The starting design was a 74-residue helical minibinder, modelled against a peptidase C51 domain-containing protein from Psychrobacter. Every structure and outcome here was computed, not measured in an assay.

Target: MSYEQHQQQASRVPDRNSAPAIAAANASRVALSRSSGYCARYVRKALQSAGYKFTPNPSAYQYASRGTLAQAGFTKISNDMEPQVGDVVVYNRTSSRPHGHIQIFDGNDWVSDFRQNSISPYSGTYSYTTWRDSQYVDDASDRGIYLAMADK

Starting design: DDDDDDDEWDRFEREFHRLVDRIFRKFRRKMRGASSEAVAALEARLEKFEDMAAKNYEEALKALKAFAKEFFRQ

Modelled complex:
Amino acid sequence: MSYEQHQQQASRVPDRNSAPAIAAANASRVALSRSSGYCARYVRKALQSAGYKFTPNPSAYQYASRGTLAQAGFTKISNDMEPQVGDVVVYNRTSSRPHGHIQIFDGNDWVSDFRQNSISPYSGTYSYTTWRDSQYVDDASDRGIYLAMADK
Amino acid sequence: DDDDDDDEWDRFEREFHRLVDRIFRKFRRKMRGASSEAVAALEARLEKFEDMAAKNYEEALKALKAFAKEFFRQ
């Protein structure tokens, strides 16, 4: 079996009409120029507007710790992976930031209730997890070779 | 263009956030060098209200307000 047979079908990136792209675009459209403190509200509305279903949480960190993103159909991925449209990052609760933080990648920027300058929403180093729509998680595509086999 | 989504959840979330922020702010001031056990106990109490919100956010907020009132008296 030749990996050349799969060149045209190897991509698993979200297209413009996919749920992750719609969520990211909706978040990007309404993002503020500076933080309001309500990142969870903004990302929740973006995800819901794209058709993701989940029981909402009052605090951002719960979207990871309570399994809310998993319920919505996201899979935790390595923080070292290249960001992709619709990826969601969740920062843990700390005593100074008891709600944590949540944000979505729009293809260029991380967006929460505001457009961020980087993946980090505040100064310092903080623990976070990265989540991708399960339909677009494929360890074989990270290696390239297995997708070229067209095993689907 | 509807920029005023008056979701009752959003109002609940805003008020809930404010109270939790105030509780943690006082906790940090009062408990310098607080043990991991004390931090975990506070987090466990707040998580009960956060979990309750999934079923009845008005009850969750009422319970959090009662907890906050007691917490600030001490």
């Amino acid at each position: 079996m030749s990996y050349e047979q799969h060149q045209q079908q190897a991509s698993r990136v979200p297209d413009r009409n996919s749920a992750p792209a719609i969520a990211a675009a909706n978040a990007s459209r309404v993002a503020l120029s500076r933080s309001s403190g309500y990142c969870a509200r903004y990302v929740r509305k973006a995800l819901q507007s794209a058709g993701y279903k989940f029981t909402p949480n009052p605090s951002a960190y719960q979207y990871a710790s309570r399994g809310t993103l998993a319920q919505a159909g996201f899979t935790k991925i390595s923080n070292d992976m290249e960001p992709q449209v619709g990826d969601v990052v969740v920062y843990n609760r700390t005593s100074s930031r008891p709600h944590g933080h949540i944000q979505i990648f729009d293809g260029n920027d991380w967006v929460s209730d505001f457009r961020q300058n980087s993946i980090s929403p505040y100064s310092g180093t903080y623990s976070y997890t990265t989540w991708r729509d399960s339909q677009y998680v494929d360890d074989a595509s990270d290696r390239g070779i297995y997708l070229a086999m067209a095993d689907k | 263009d509807d920029d005023d989504d008056d979701d009752e959840w959003d109002r609940f979330e805003r008020e809930f956030h404010r109270l939790v922020d105030r509780i943690f702010r006082k906790f940090r001031r009062k408990m310098r060098g607080a043990s991991s056990e004390a931090v975990a106990a506070l987090e466990a109490r707040l998580e009960k209200f956060e979990d309750m919100a999934a079923k009845n956010y008005e009850e969750a907020l009422k319970a959090l307000k009662a907890f906050a009132k007691e917490f600030f008296r001490q």

The binder's first helix did most of the touching. Trp9, Phe12 and Phe16 gathered around target Pro58, Asp10 and Glu13 faced a basic patch, and Val20 and Phe24 rested on target Pro98. From the second helix, Glu50 and Asp51 paired with target Arg93 and Arg66. This design served as the current lead at the outset.

All told, the Phe24Leu + Glu47Asp variant was predicted to bind more weakly. In the second helix, Asp47 gained bonds to target Tyr61 and Arg93, which Glu47 had only grazed. Leucine, however, kept just Pro98 of the ring's two target partners, losing Ser95.

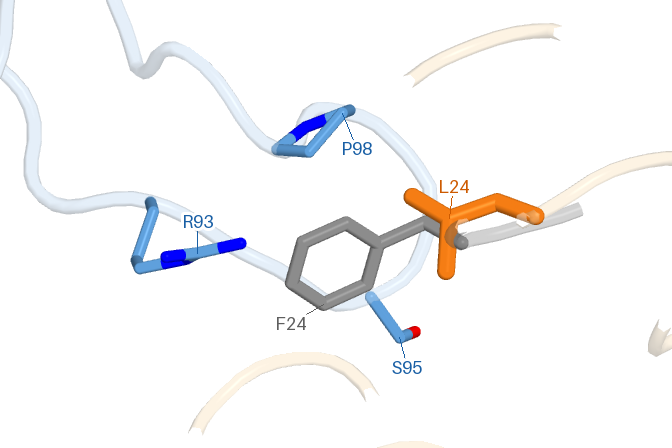
Phe24Leu near target Ser95 and Pro98, with the old side chain gray, the new one orange and target residues blue. Each close-up shows one of several predicted models, with close polar atoms joined by dashes; the description keeps to bonds found in a majority of the models.

Under Glu47Gly + Asp51Asn, the modelled interaction was favoured. Position 47 remained marginal, while Asn51 exchanged the salt bridge to target Arg66 for hydrogen bonds to both Arg66 and Gln62. A neutral amide may suit that polar pair, though the changes were not tested separately. This became the current lead.

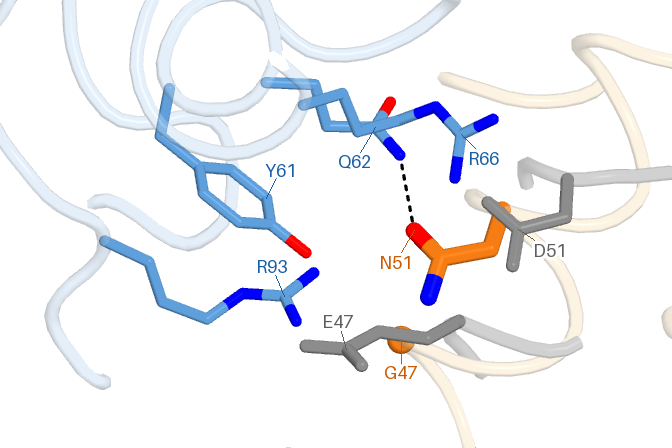
Glu47Gly + Asp51Asn near target Tyr61, Gln62, Arg66 and Arg93.

Predicted affinity after Asp21Glu + Phe24His stood far below that of the current lead. The longer Glu21 touched target His99 without the former hydrogen bond. His24 bonded to the target's Ser95 backbone, but set a polar ring against Pro98, plausibly a poorer match.

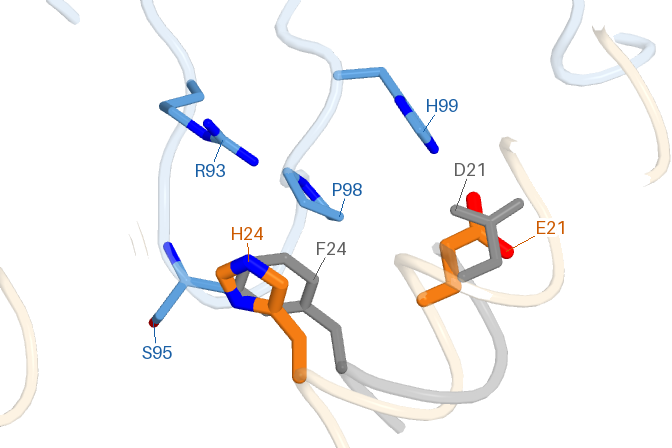
Asp21Glu + Phe24His near target Ser95, Pro98 and His99.

With Phe24Ile + Gly47Asn, expected affinity decreased sharply. Asn47 added a hydrogen bond to target Tyr61, but isoleucine, like leucine, lost Ser95. Binder His17 also traded its bonds to target Gly37 and His99 for one to Pro58, suggesting a wider shift.

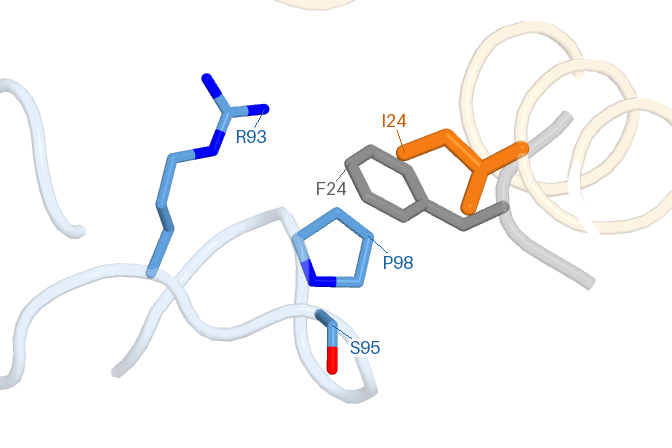
Phe24Ile near target Ser95 and Pro98.

Overall, Phe16Val + Asp21Phe + Phe24Tyr bound much more weakly in the prediction. Tyr24 preserved the old ring's contacts, and the smaller Val16 still reached target Pro58. Phe21 lay against target Pro98 instead of bonding to His99, and binder His17 lost a bond there too.

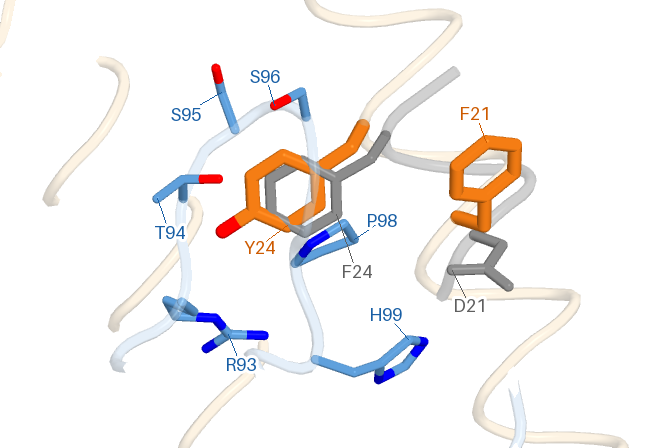
Asp21Phe + Phe24Tyr near target Ser95, Pro98 and His99.

Under Glu13Phe + Asp21Gln + Phe24Trp, the computed interaction was disfavoured. Glu13 had touched target Arg41 and formed a salt bridge with Arg44; phenylalanine turned toward Pro56, Asn57 and Pro58, perhaps crowding binder Trp9 and Phe12, which both lost contacts. Gln21 only brushed the target, and Trp24 missed Ser95.

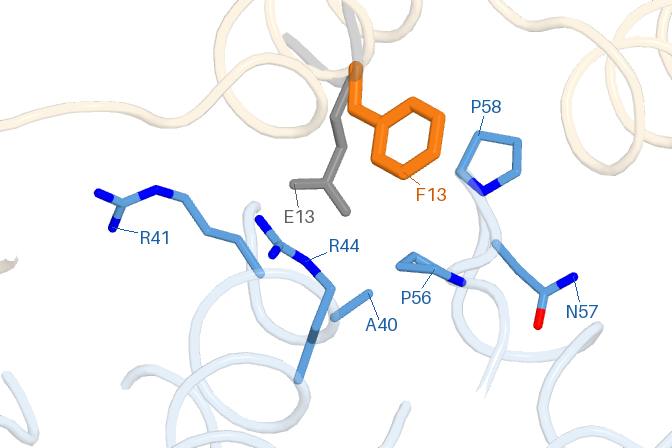
Glu13Phe near target Arg41, Arg44 and Pro58.

After Glu50Val + Ala53Ile, modelled affinity fell below the current lead's. Valine touched target Pro58 and Gln62 but gave up glutamate's bonds to Ser59, Tyr61, Gln62 and Arg93. Ile53 lost alanine's contact with Pro58, hinting that there was little room for a branched side chain.

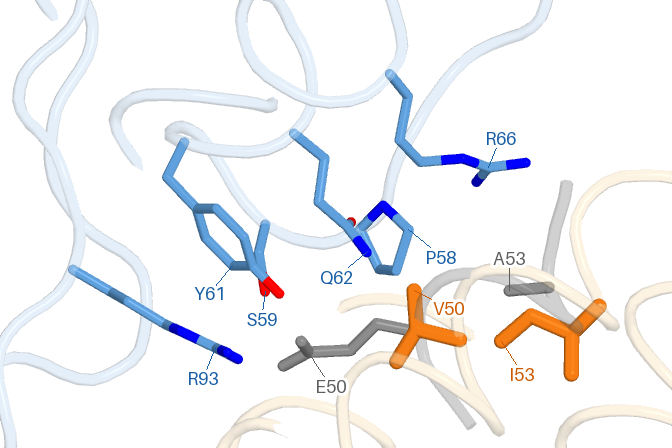
Glu50Val + Ala53Ile near target Pro58, Tyr61, Gln62 and Arg93.

With Glu13Asp + Phe24His + Glu50Asp, predicted affinity dropped steeply. Asp50 retained glutamate's polar bonds, so the trouble may have lain elsewhere. The shorter Asp13 no longer reached target Arg41 or Arg44, His24 lost Ser95, and binder Phe12 and Phe16 came off Pro58.

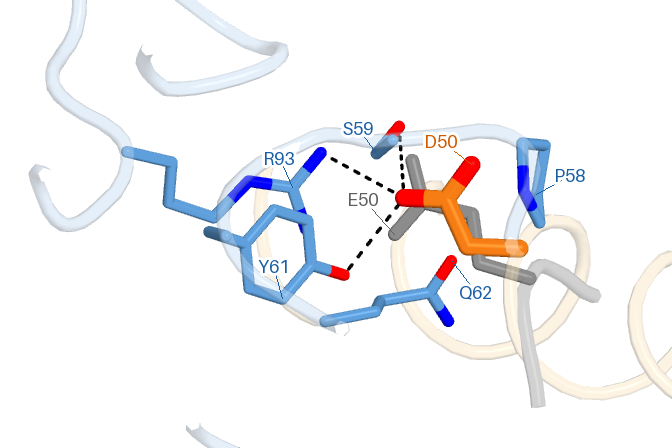
Glu50Asp near target Ser59, Tyr61, Gln62 and Arg93.

Taken together, Glu13Pro + Phe16Leu gave far weaker computed binding. Both new residues touched target Pro58, but the salt bridge from position 13 to Arg44 was gone. Proline also lacks the backbone hydrogen that a helix uses, and may have distorted this one.

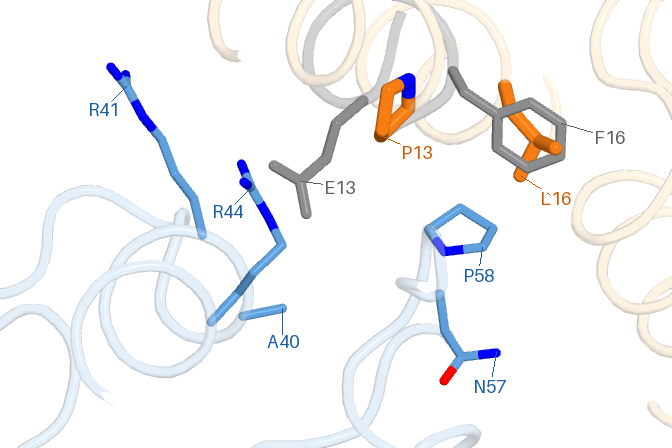
Glu13Pro + Phe16Leu near target Arg41, Arg44 and Pro58.

Under Trp9Leu + Arg14Ile, the predicted interaction was less favourable. Ile14 still met target Tyr38 and removed a positive charge near Arg41. But where tryptophan's broad ring had spanned target Arg44, Pro56, Asn57 and Pro58, leucine made no lasting contact, the likelier cost.

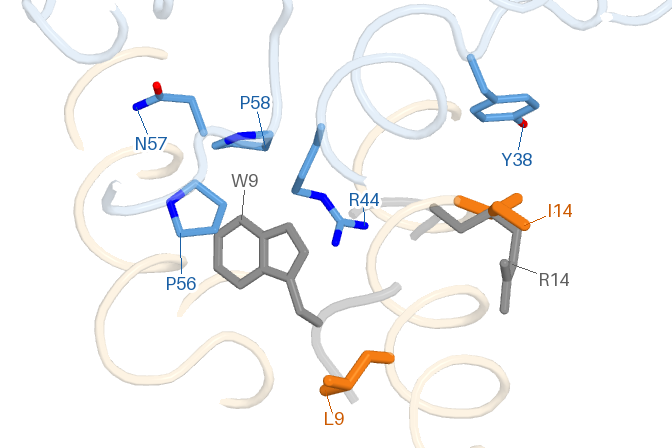
Trp9Leu + Arg14Ile near target Tyr38, Arg44 and Pro58.

Expected affinity after Phe12Arg + Glu13Asp stood well below that of the current lead. Arg12 abandoned the ring's contact with target Pro58, and Asp13 again fell short of Arg44. The variant thus surrendered both nonpolar packing and a charge pair.

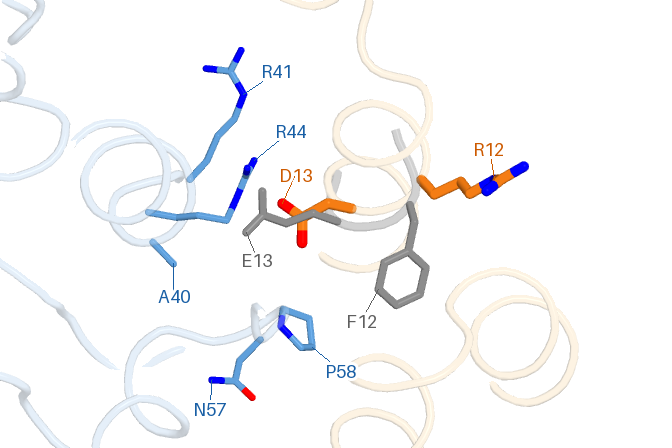
Phe12Arg + Glu13Asp near target Arg41, Arg44 and Pro58.

With Asp21Lys + Val39Ile, modelled affinity stayed about the same, and the current lead stood. Lys21 lay against target His99 without a hydrogen bond, while position 39, in the second helix, lost its faint touch on Ser95. Asp21's bond therefore looked dispensable, making it a doubtful explanation for the earlier losses.

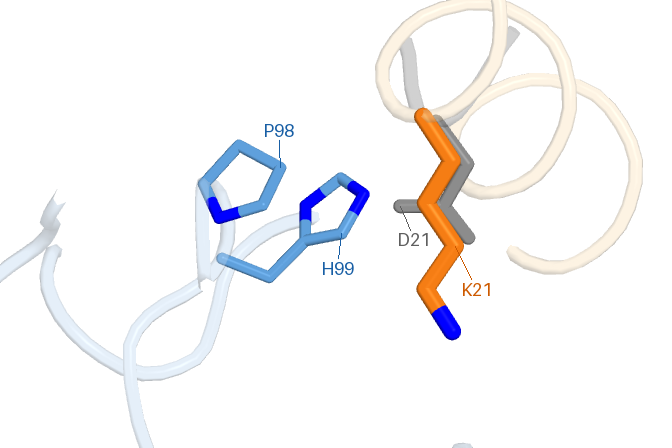
Asp21Lys near target Pro98 and His99.

On balance, His17Ser + Lys55Glu was predicted to bind more strongly. Histidine had engaged target Gly37, Tyr38 and His99; serine kept only a backbone hydrogen bond to His99. Position 55 had no stable contact either way. The contacts did not explain the gain, although less crowding or a more negative charge might. Both changes entered the current lead.

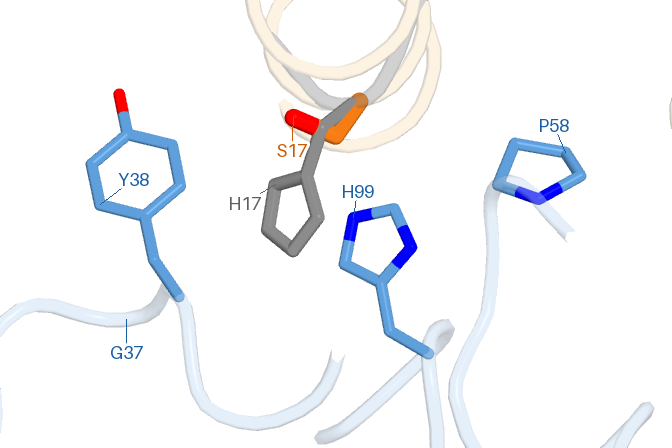
His17Ser near target Gly37, Tyr38 and His99.

Under Trp9Phe + Glu50Ala + Phe72Leu, the modelled interaction was strongly disfavoured. Phe9 kept tryptophan's partners with a smaller ring. Ala50 touched only target Pro58, losing glutamate's polar network, and neighbouring Asn51 lost its bond to Gln62. Position 72, in the third helix, stayed off the interface, so any effect was presumably indirect.

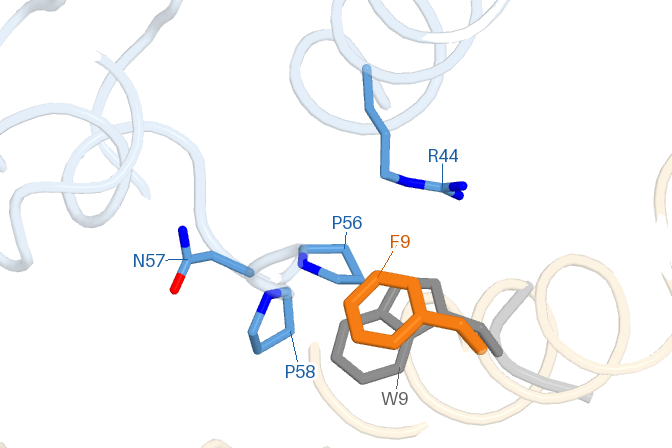
Trp9Phe near target Arg44, Pro56, Asn57 and Pro58.

Computed affinity after Asp6Glu + Arg14Pro lay far below the current lead's. Neither acid at position 6 held the target, and Pro14 touched target Tyr38 as arginine had. Binder Phe12 slipped off Pro58, consistent with proline disturbing the first helix.

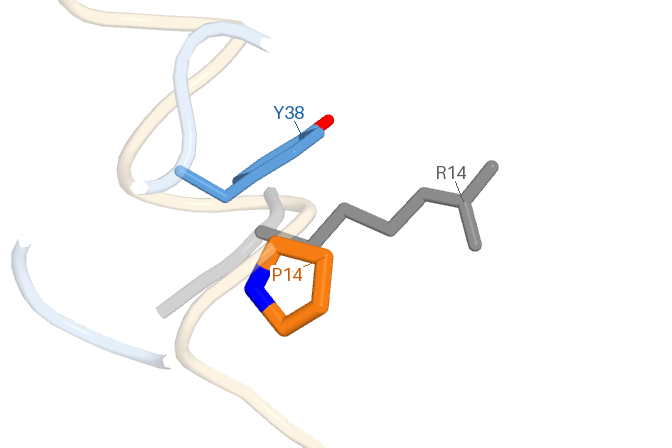
Arg14Pro near target Tyr38.

With Arg18Asp + Glu43Gln + Glu50Ala, predicted affinity increased, and all three changes were kept. Asp18 preserved arginine's hydrogen bond to target Tyr38 and added packing. Gln43 kept glutamate's contact with target Arg93 and gained backbone-mediated bonds to Arg93 and Thr94. Ala50 retained only a backbone bond to Gln62, while binder Phe24 and Val39 settled against Ser96 and Ser95, respectively. Glu50's network was evidently expendable in this company, though alanine itself need not have helped.

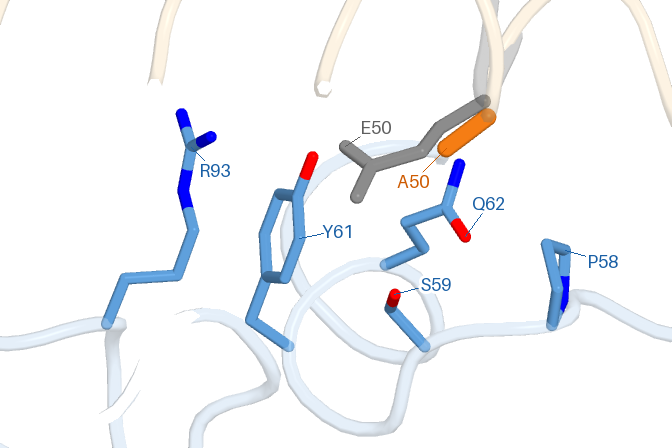
Glu50Ala near target Ser59, Tyr61, Gln62 and Arg93.

That variant was the best overall, with a confidently modelled interface and far stronger predicted binding than the start. It carried His17Ser + Arg18Asp + Glu43Gln + Glu47Gly + Glu50Ala + Asp51Asn + Lys55Glu.

Final design: DDDDDDDEWDRFEREFSDLVDRIFRKFRRKMRGASSEAVAALQARLGKFANMAAENYEEALKALKAFAKEFFRQ

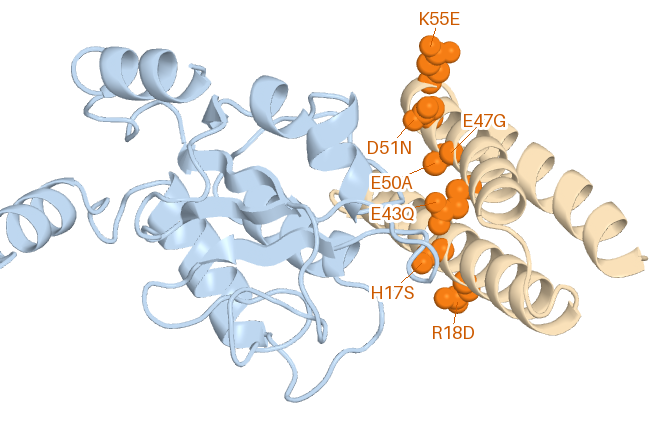
The final complex, with the target pale blue, the binder pale orange and side chains that differ from the start as orange spheres.

So what did this target want? Since changes always came in groups, the advice rests on patterns. The predictions favoured aromatic cover for its exposed prolines: binder Trp9, Phe12 and Phe16 around Pro58, with a small Ala53 alongside, and Phe24 with Val20 over Pro98. They favoured acids facing target Arg44 and Lys45, namely Asp10 and a glutamate at 13 long enough to reach Arg44.

Around that core, they favoured small polar residues at binder positions 17 and 18, beside target His99 and Tyr38, and neutral amides at 43 and 51, facing Arg93 and the Gln62 and Arg66 pair. Position 21 tolerated lysine, and position 50 could do without its acid in the right setting. The predictions argued against proline within the first helix, shortening Glu13 and replacing the interface aromatics, even when a new hydrogen bond came in exchange.